# A helical minibinder against a DUF1566 protein

The starting design was an 89-residue minibinder that rested two helices against strands and adjoining loops of its target, a DUF1566 domain-containing protein from Burkholderiales. All structures and effects on binding described here were predicted by computation, and none was measured in a laboratory.

Target sequence: MTEEAIVAQGAPEAKAQFLAQILREGELYAGLLLGKNGAPDIHLVLLPAKAEKLTWDQAKKFAADAGGELPTRREQSLLFANLKDEFEPYWHWSGEQHASYPSNAWGQYFYDGDQVYSHKSNEGRVRVVRRLIIQ

Starting binder sequence: MTLDEKRKQFRRVAEEYKAALDALKATAGTQSEEYEQAADLSENFSRVLQHMMRDAKRDFGKEGTEVLVKEIIAVGIVGKDAEAIKQGL

Predicted structure:
Amino acid sequence: MTEEAIVAQGAPEAKAQFLAQILREGELYAGLLLGKNGAPDIHLVLLPAKAEKLTWDQAKKFAADAGGELPTRREQSLLFANLKDEFEPYWHWSGEQHASYPSNAWGQYFYDGDQVYSHKSNEGRVRVVRRLIIQ
Amino acid sequence: MTLDEKRKQFRRVAEEYKAALDALKATAGTQSEEYEQAADLSENFSRVLQHMMRDAKRDFGKEGTEVLVKEIIAVGIVGKDAEAIKQGL
């Protein structure tokens, strides 16, 4: 299905065909993230891989091994809005080190979407994303 | 995660919170960068501890919350700061 054919169909059918083209086994579509300061817009995809009780460095390695990355805080907000039920209601690591406190990294509680930072040696849950650049 | 694993994690965060509270007291009235950093850290770790208290209640019930309250006392967190953490219950 080409992009032109997708546009020519009704919205529900075009979306289903688009997602079938971009999603791999077990993946979920998280939505569109608009780019900032000249960065491109992206489609955010949640991978099926998950882990518990990992430090931040272990979480980054796990995400890379799964073929993706840890989400940014903006991406965690989108995941909360669209896919909250796919997450255990506990702390999950983001990929963002704290700018002022480099021994800490950001993450999100999926119970209520609260974003706090924690020492990198503490343990958290891990979910993995990948990004499709929109040109 | 076992209750004892949760207790140990809670204790580590509680110690970071206590250090931030001590720094806040040491810099009170200065309106310095050190004061602002201590305020930011204390606010963040208070919220983290509240979340952990909620998790312990959900996962371990009254036994879990009692264990964590003892950790608050052991670290020397008192008054309104201790009560804030218990709002996670």

Helix 2 supplied most of the interface. Its early residues, Q37, D40 and L41, gathered around target Y101. In the middle, N44, F45, R47, V48 and H51 followed the target strand from D114 to Y117, while R54, D55, R58 and D59 met the target tyrosines Y90, Y109 and Y111. From helix 1, E5, Q9 and R12 reached the target loop residues K53, E123 and N122, respectively.

Each candidate was made from, and compared with, the parent sequence, meaning the best design up to that point.

## The central strand and the loops facing helix 1

The first candidate changed N to Q at position 44, midway along helix 2, and was predicted to diminish binding sharply. N44 had lain against target Y117 and hydrogen-bonded to its backbone, whereas the mutant could not be placed reliably on the target. Glutamine offers the same amide on a longer arm, which suggested that reach mattered here.

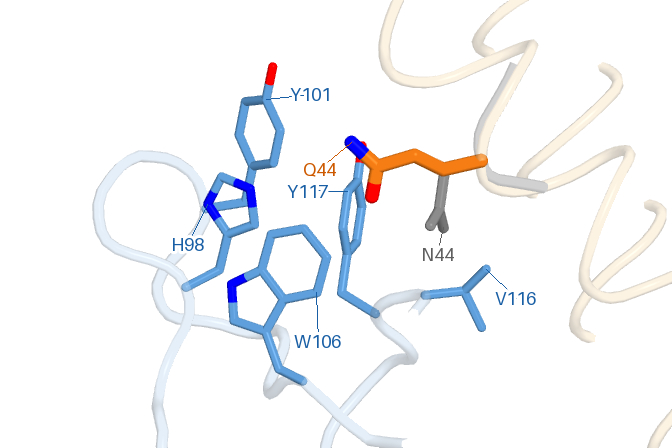
N to Q at position 44, overlaid on the parent pose near target V116 and Y117, with the old side chain gray, the new one orange and target residues blue. The close-ups each come from a single predicted structure, whose polar contacts are dashed; the text follows the consensus of the predictions, so the two can differ.

Combining R to W at position 12 with R to P at position 47 was strongly disfavored by the calculation. R12 had hydrogen-bonded to target N122, and R47 had formed a salt bridge with target D114 and a hydrogen bond to the Q115 backbone. No dependable complex emerged. Proline could have both removed those bonds and distorted helix 2, although its effect was not separated from that of tryptophan.

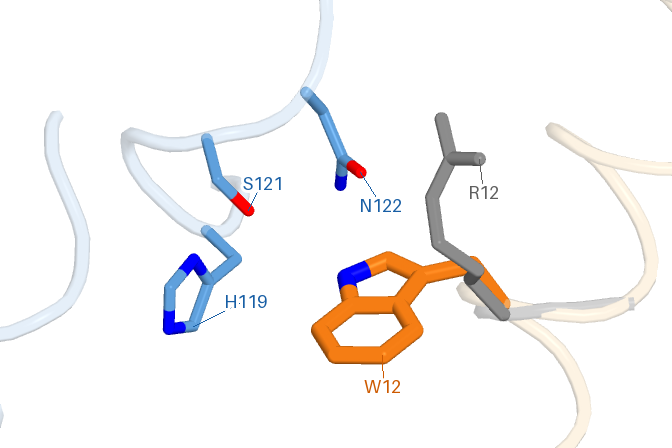
R to W at position 12, superimposed on the parent pose beside target H119, S121 and N122.

A mutation of E to D at position 5, in helix 1, was predicted to boost binding. Both acids formed a salt bridge with target K53, so the contacts did not explain the gain, though a shorter side chain may lose less freedom on pairing. D5 was carried forward.

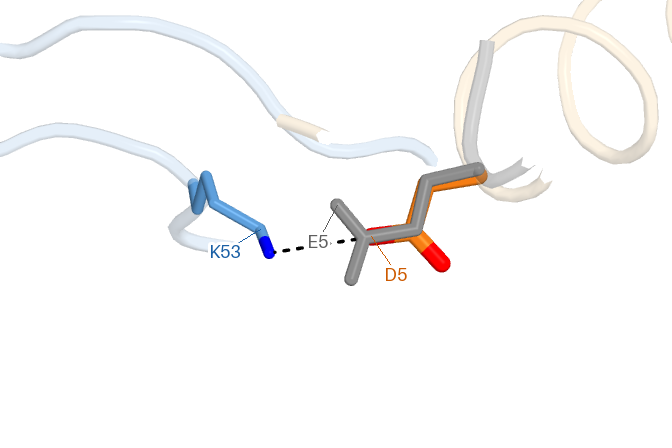
E to D at position 5, with target K53.

## Around target Y101, Y117 and H119

The next candidate carried Q to N at position 37, D to E at position 40, N to V at position 44 and R to I at position 47. It scored far below the parent sequence, and its placement was uncertain. Q37 had leaned on target Y101, and D40 had hydrogen-bonded to target Y101 and Y117. Valine and isoleucine side chains could not reproduce the hydrogen bonds from N44 and R47 to the target backbone, a plausible but unisolated cause.

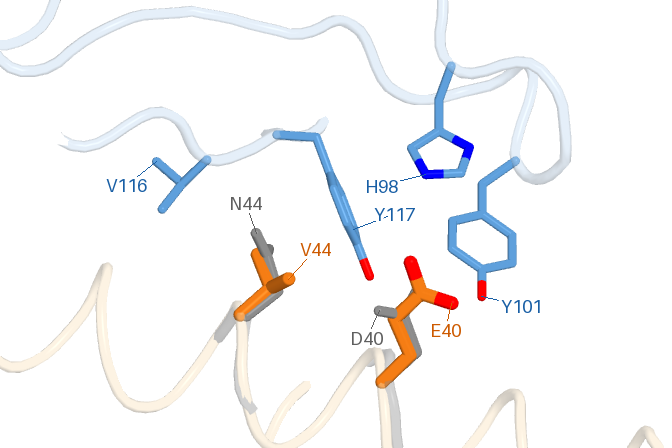
D to E at position 40 and N to V at position 44, overlaid on the parent pose near target Y101, V116 and Y117.

Together, M to E at position 1 and D to Y at position 40 were predicted to be severely damaging. The terminal M1 had only grazed target K53 and E123, whereas D40 had bonded to target Y101 and Y117. The calculation found no convincing arrangement for the mutant. Replacing the small acid with a bulky ring seemed the likelier cause, but neither mutation was tested alone.

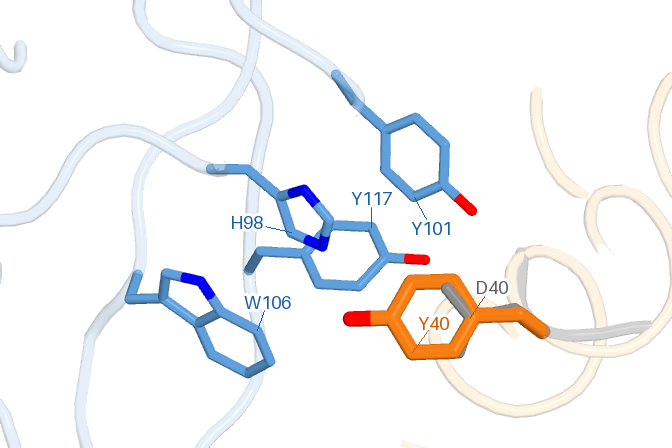
D to Y at position 40, set on the parent pose among target H98, Y101, W106 and Y117.

The calculation also strongly disfavored N to Y at position 44 paired with F to Y at position 45. N44 had bonded to the backbone of target Y117, while F45 had only brushed target N104 and Y117. The binding geometry became uncertain, perhaps because a tyrosine could not fit where the short amide had approached the strand.

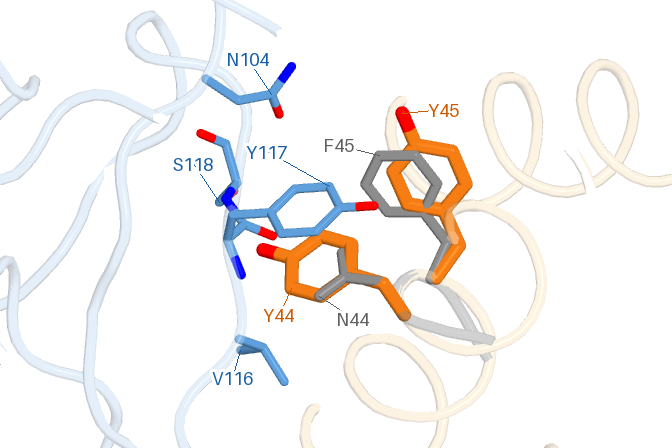
N to Y at position 44 and F to Y at position 45, overlaid on the parent pose near target N104, V116, Y117 and S118.

Changing D to E at position 40 and L to Y at position 41 was predicted to be tolerated, scoring about level with the parent sequence. E40 lost the aspartate's hydrogen bonds and only skimmed target H98, Y101 and Y117, while Y41 kept leucine's packing against the tyrosines. Those bonds therefore appeared dispensable, at least alongside Y41. Neither mutation was retained.

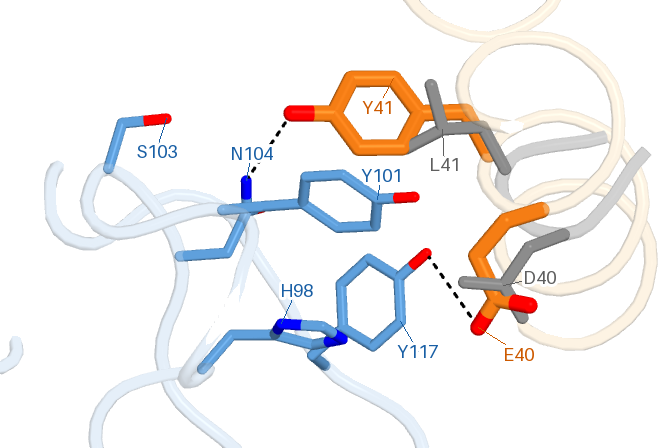
D to E at position 40 and L to Y at position 41, with target H98, Y101 and Y117.

In helix 1, E to S at position 16 was predicted to diminish binding. Glutamate had made glancing contact with target H119, and serine had no lasting partner, although binder F45 now settled against target Y117. The longer, charged side chain may have contributed more than its light contact implied.

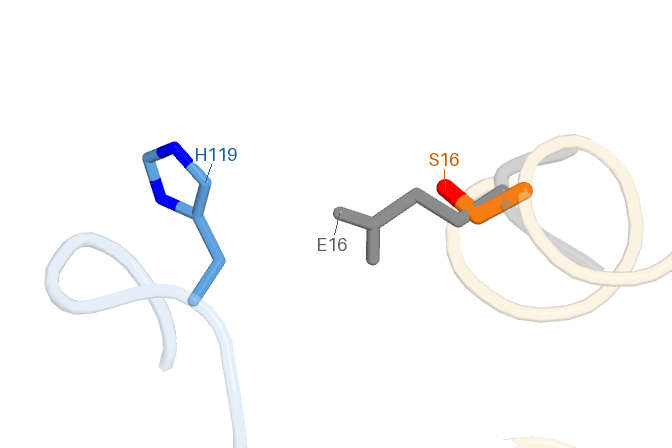
E to S at position 16, beside target H119.

## Along helix 2 to target Y90 and Y111

A candidate with L to I at position 41 and R to E at position 58 scored above the parent sequence. I41 still rested on target Y101 but no longer on Y117. E58 gave up arginine's contact with target Y90 and its hydrogen bond to the P89 backbone, and binder D40 lost a backbone hydrogen bond with target Y117. However, binder R54 now bonded to the target P89 backbone and Y109, and N44 gained contact with target V116. This rearrangement may have outweighed the losses. Both mutations entered the parent sequence.

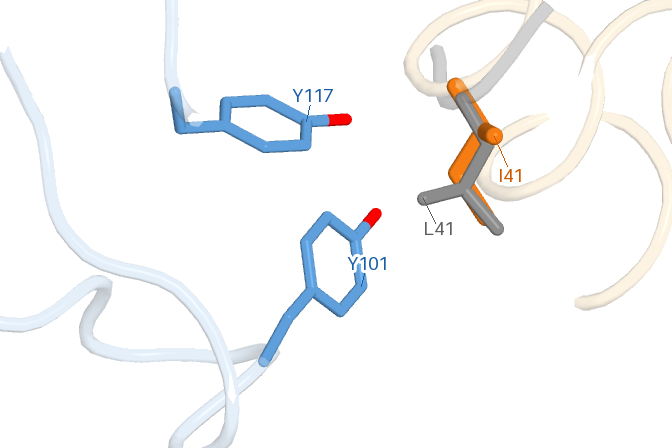
L to I at position 41, with target Y101 and Y117.

On its own, N to L at position 44 was predicted to be highly damaging. Asparagine had nestled against target V116 and Y117, but the leucine variant found no reliable seat. Leucine is of similar size yet has no side-chain group to bond with the Y117 backbone. Taken with the glutamine result, this suggested a need for both polarity and short reach.

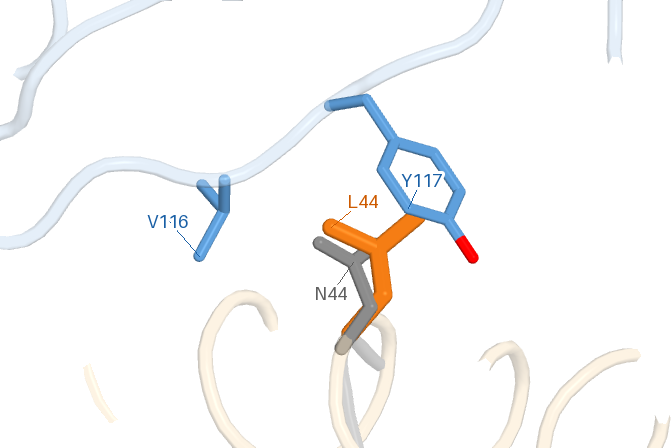
N to L at position 44, superimposed on the parent pose beside target V116 and Y117.

With Q to N at position 9 and R to H at position 54, the binder scored far below the parent sequence. Q9 had lightly touched target E123, while R54 had bonded to target P89 and Y109 and lain against Y111. Neither replacement held a steady contact. The binder shifted, separating N44 from target V116 and costing H51 contacts with target Y109 and D114, so the harm appeared to extend beyond the mutated sites.

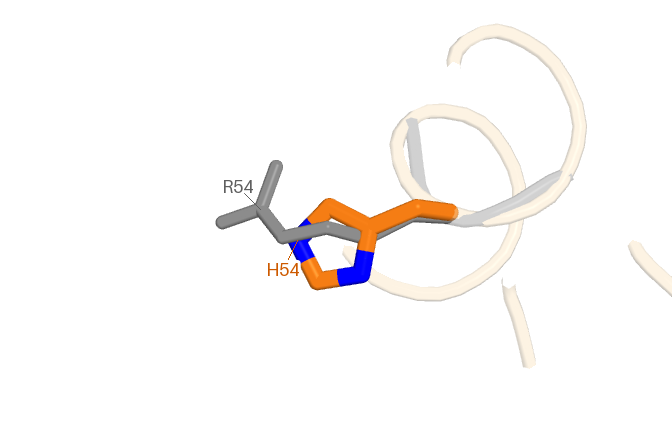
R to H at position 54, with the parent binder overlaid on the new pose and no target residue near enough to draw.

Another candidate combined I to Y at position 41, R to H at position 47, R to W at position 54 and D to M at position 59. It was predicted to diminish binding greatly. Y41 contacted target Y117 as well as Y101, and W54 lay against target P89, Y90 and Y111, but without arginine's hydrogen bonds. H47 hydrogen-bonded to target D114 in place of the salt bridge and the bond to the Q115 backbone, and M59 lost the hydrogen bond to target Y90. Added ring packing apparently did not repay the lost polar interactions.

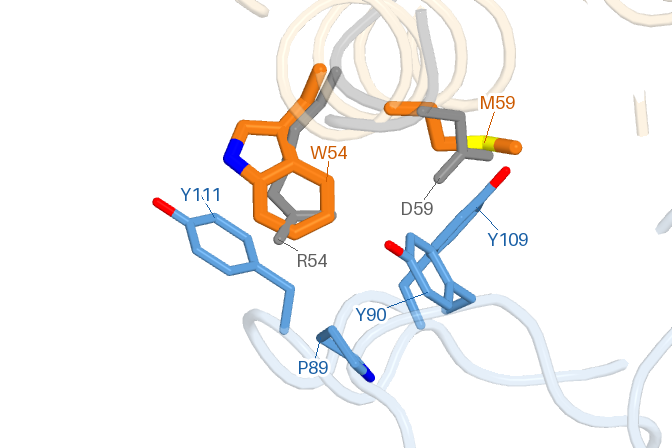
R to W at position 54 and D to M at position 59, among target P89, Y90, Y109 and Y111.

The mutations D to S at position 40, N to Q at position 44, F to H at position 45 and E to D at position 58 were heavily disfavored as a set, and gave no trustworthy complex. F45 and E58 had made little or no contact, whereas D40 and N44 had both bonded to target Y117. Q44, already disfavored alone in the starting design, may have been enough to cause the decline.

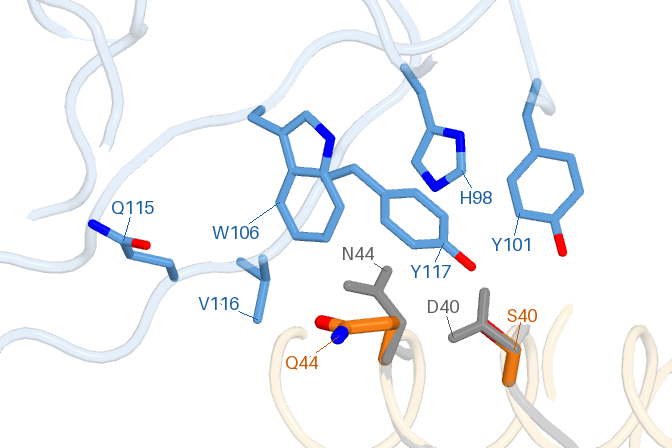
N to Q at position 44 and D to S at position 40, overlaid on the parent pose near target Y101, V116 and Y117.

Introducing F to Y at position 45, H to S at position 51, R to F at position 54 and D to E at position 59 was predicted to be very damaging. H51 had fitted against target Y109, D114 and V116, hydrogen-bonding to D114, while R54 and D59 had bonded to target P89 and Y90, respectively. Serine probably left a gap, and a phenyl ring could not replace arginine's bonds, but the mutant's position was too uncertain to assign a cause.

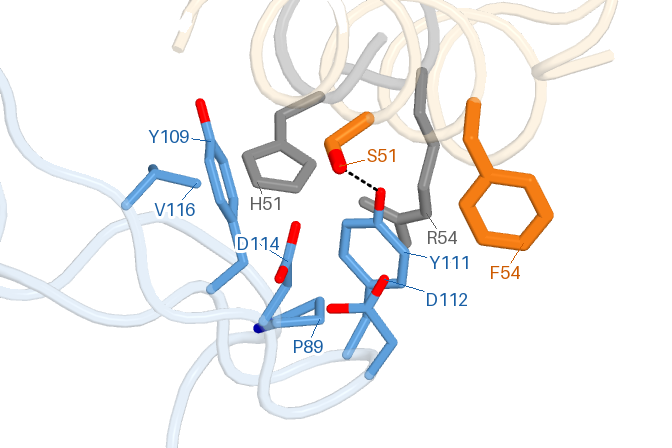
H to S at position 51 and R to F at position 54, with target P89, Y109, Y111 and D114.

## The loop at target N122 and the patch around V116

The calculation favored a candidate bearing Q to N at position 9, V to T at position 13, I to Q at position 41 and R to H at position 54. N9 lay against target N122 and hydrogen-bonded to the E123 backbone. T13 bonded to target N122 where valine had made no steady contact, and binder D5 and R12 gained packing against target K53 and H119, respectively, although D5 also neared the like charge of target E123. Q41 preserved contact with target Y101, while H54 kept only that with target Y111.

All four mutations were carried forward. Because N9 and H54 had been strongly disfavored as a pair in the same parent sequence, the reversal depended on T13, Q41 or both. The hydroxyl of T13 offered a plausible means of seating helix 1.

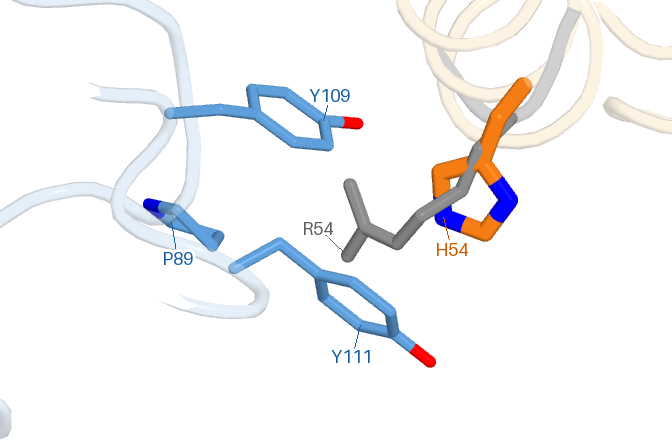
R to H at position 54, with target P89, Y109 and Y111.

Next, D to A at position 5, N to F at position 9, Q to L at position 41 and V to F at position 48 together scored far below the parent sequence. F48 reached beyond target V116 to W91, Y109 and S118, and L41 regained target Y117. In helix 1, however, A5 lost the salt bridge to target K53, F9 lost the bond to the target E123 backbone, and T13 no longer bonded to target N122. Wider hydrophobic contact again seemed a poor exchange for polar pairing.

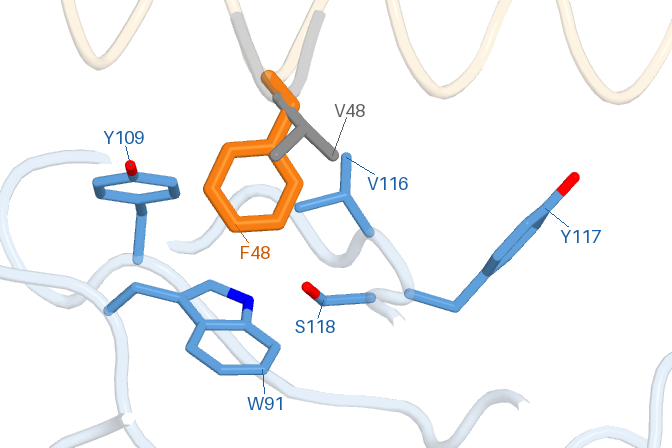
V to F at position 48, among target W91, Y109, V116 and S118.

Binding was predicted to diminish steeply with R to K at position 12, Q to H at position 37, V to P at position 48 and D to T at position 55. The original residues had contacted target N122, Y101, V116 and Y109, respectively, and the mutant had no well-defined placement. Proline within helix 2 was a likely culprit, although any of the mutations could have contributed.

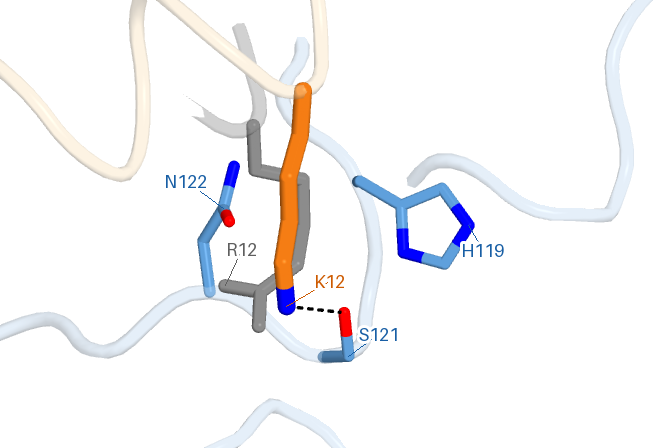
R to K at position 12, beside target H119, S121 and N122.

Pairing N to H at position 9 with H to I at position 51 was strongly disfavored. H9 bonded to target N122 instead of the E123 backbone. I51 still touched target Y109 but lost histidine's contacts with D114 and V116. Binder R47 gained a salt bridge to target D112, while D5 lost its own to target K53, so losses on either helix could have been responsible.

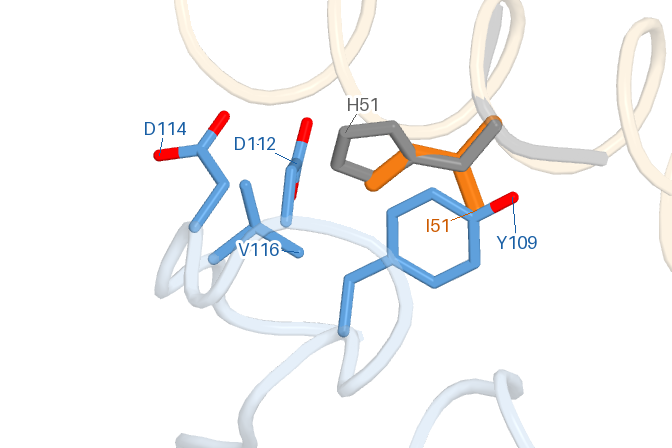
H to I at position 51, with target Y109, D112, D114 and V116.

## The whole interface

The best design was the candidate that introduced N9, T13, Q41 and H54, having inherited D5 and E58. It scored far above the starting design, and its interface was predicted with confidence.

Final binder sequence: MTLDDKRKNFRRTAEEYKAALDALKATAGTQSEEYEQAADQSENFSRVLQHMMHDAKEDFGKEGTEVLVKEIIAVGIVGKDAEAIKQGL

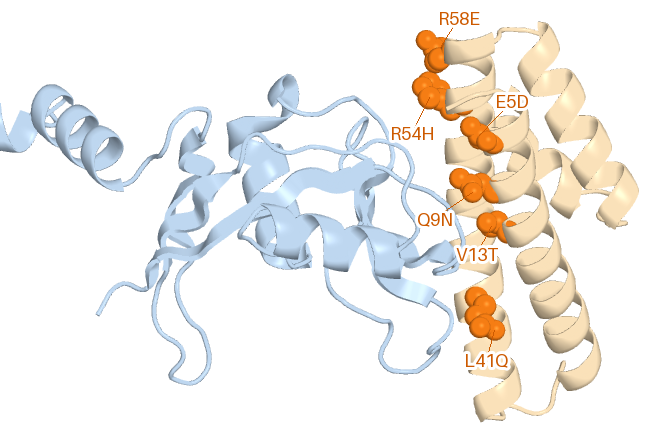
The final complex, with the target pale blue, the binder pale orange and side chains that differ from the start shown as orange spheres.

The predictions favored a helix running along target D114 to Y117 with closely matched polar side chains. The clearest preference was for asparagine at binder position 44, bonding to the target backbone. Arginine at 47, valine at 48 and histidine at 51 completed this core, although they were only mutated in combinations. Aspartates at 40, 55 and 59 hydrogen-bonded to the surrounding target tyrosines. Position 41 accepted varied side chains, position 58 needed no steady contact, and histidine at 54 was accepted in only one of the combinations tried.

On helix 1, the calculation favored aspartate at 5 facing target K53, glutamate over serine at 16, and the polar set N9, R12 and T13 around target N122. It disfavored lengthening N44 or making it nonpolar, as well as combinations that put proline in helix 2 or traded salt bridges and hydrogen bonds to the target backbone for hydrophobic bulk.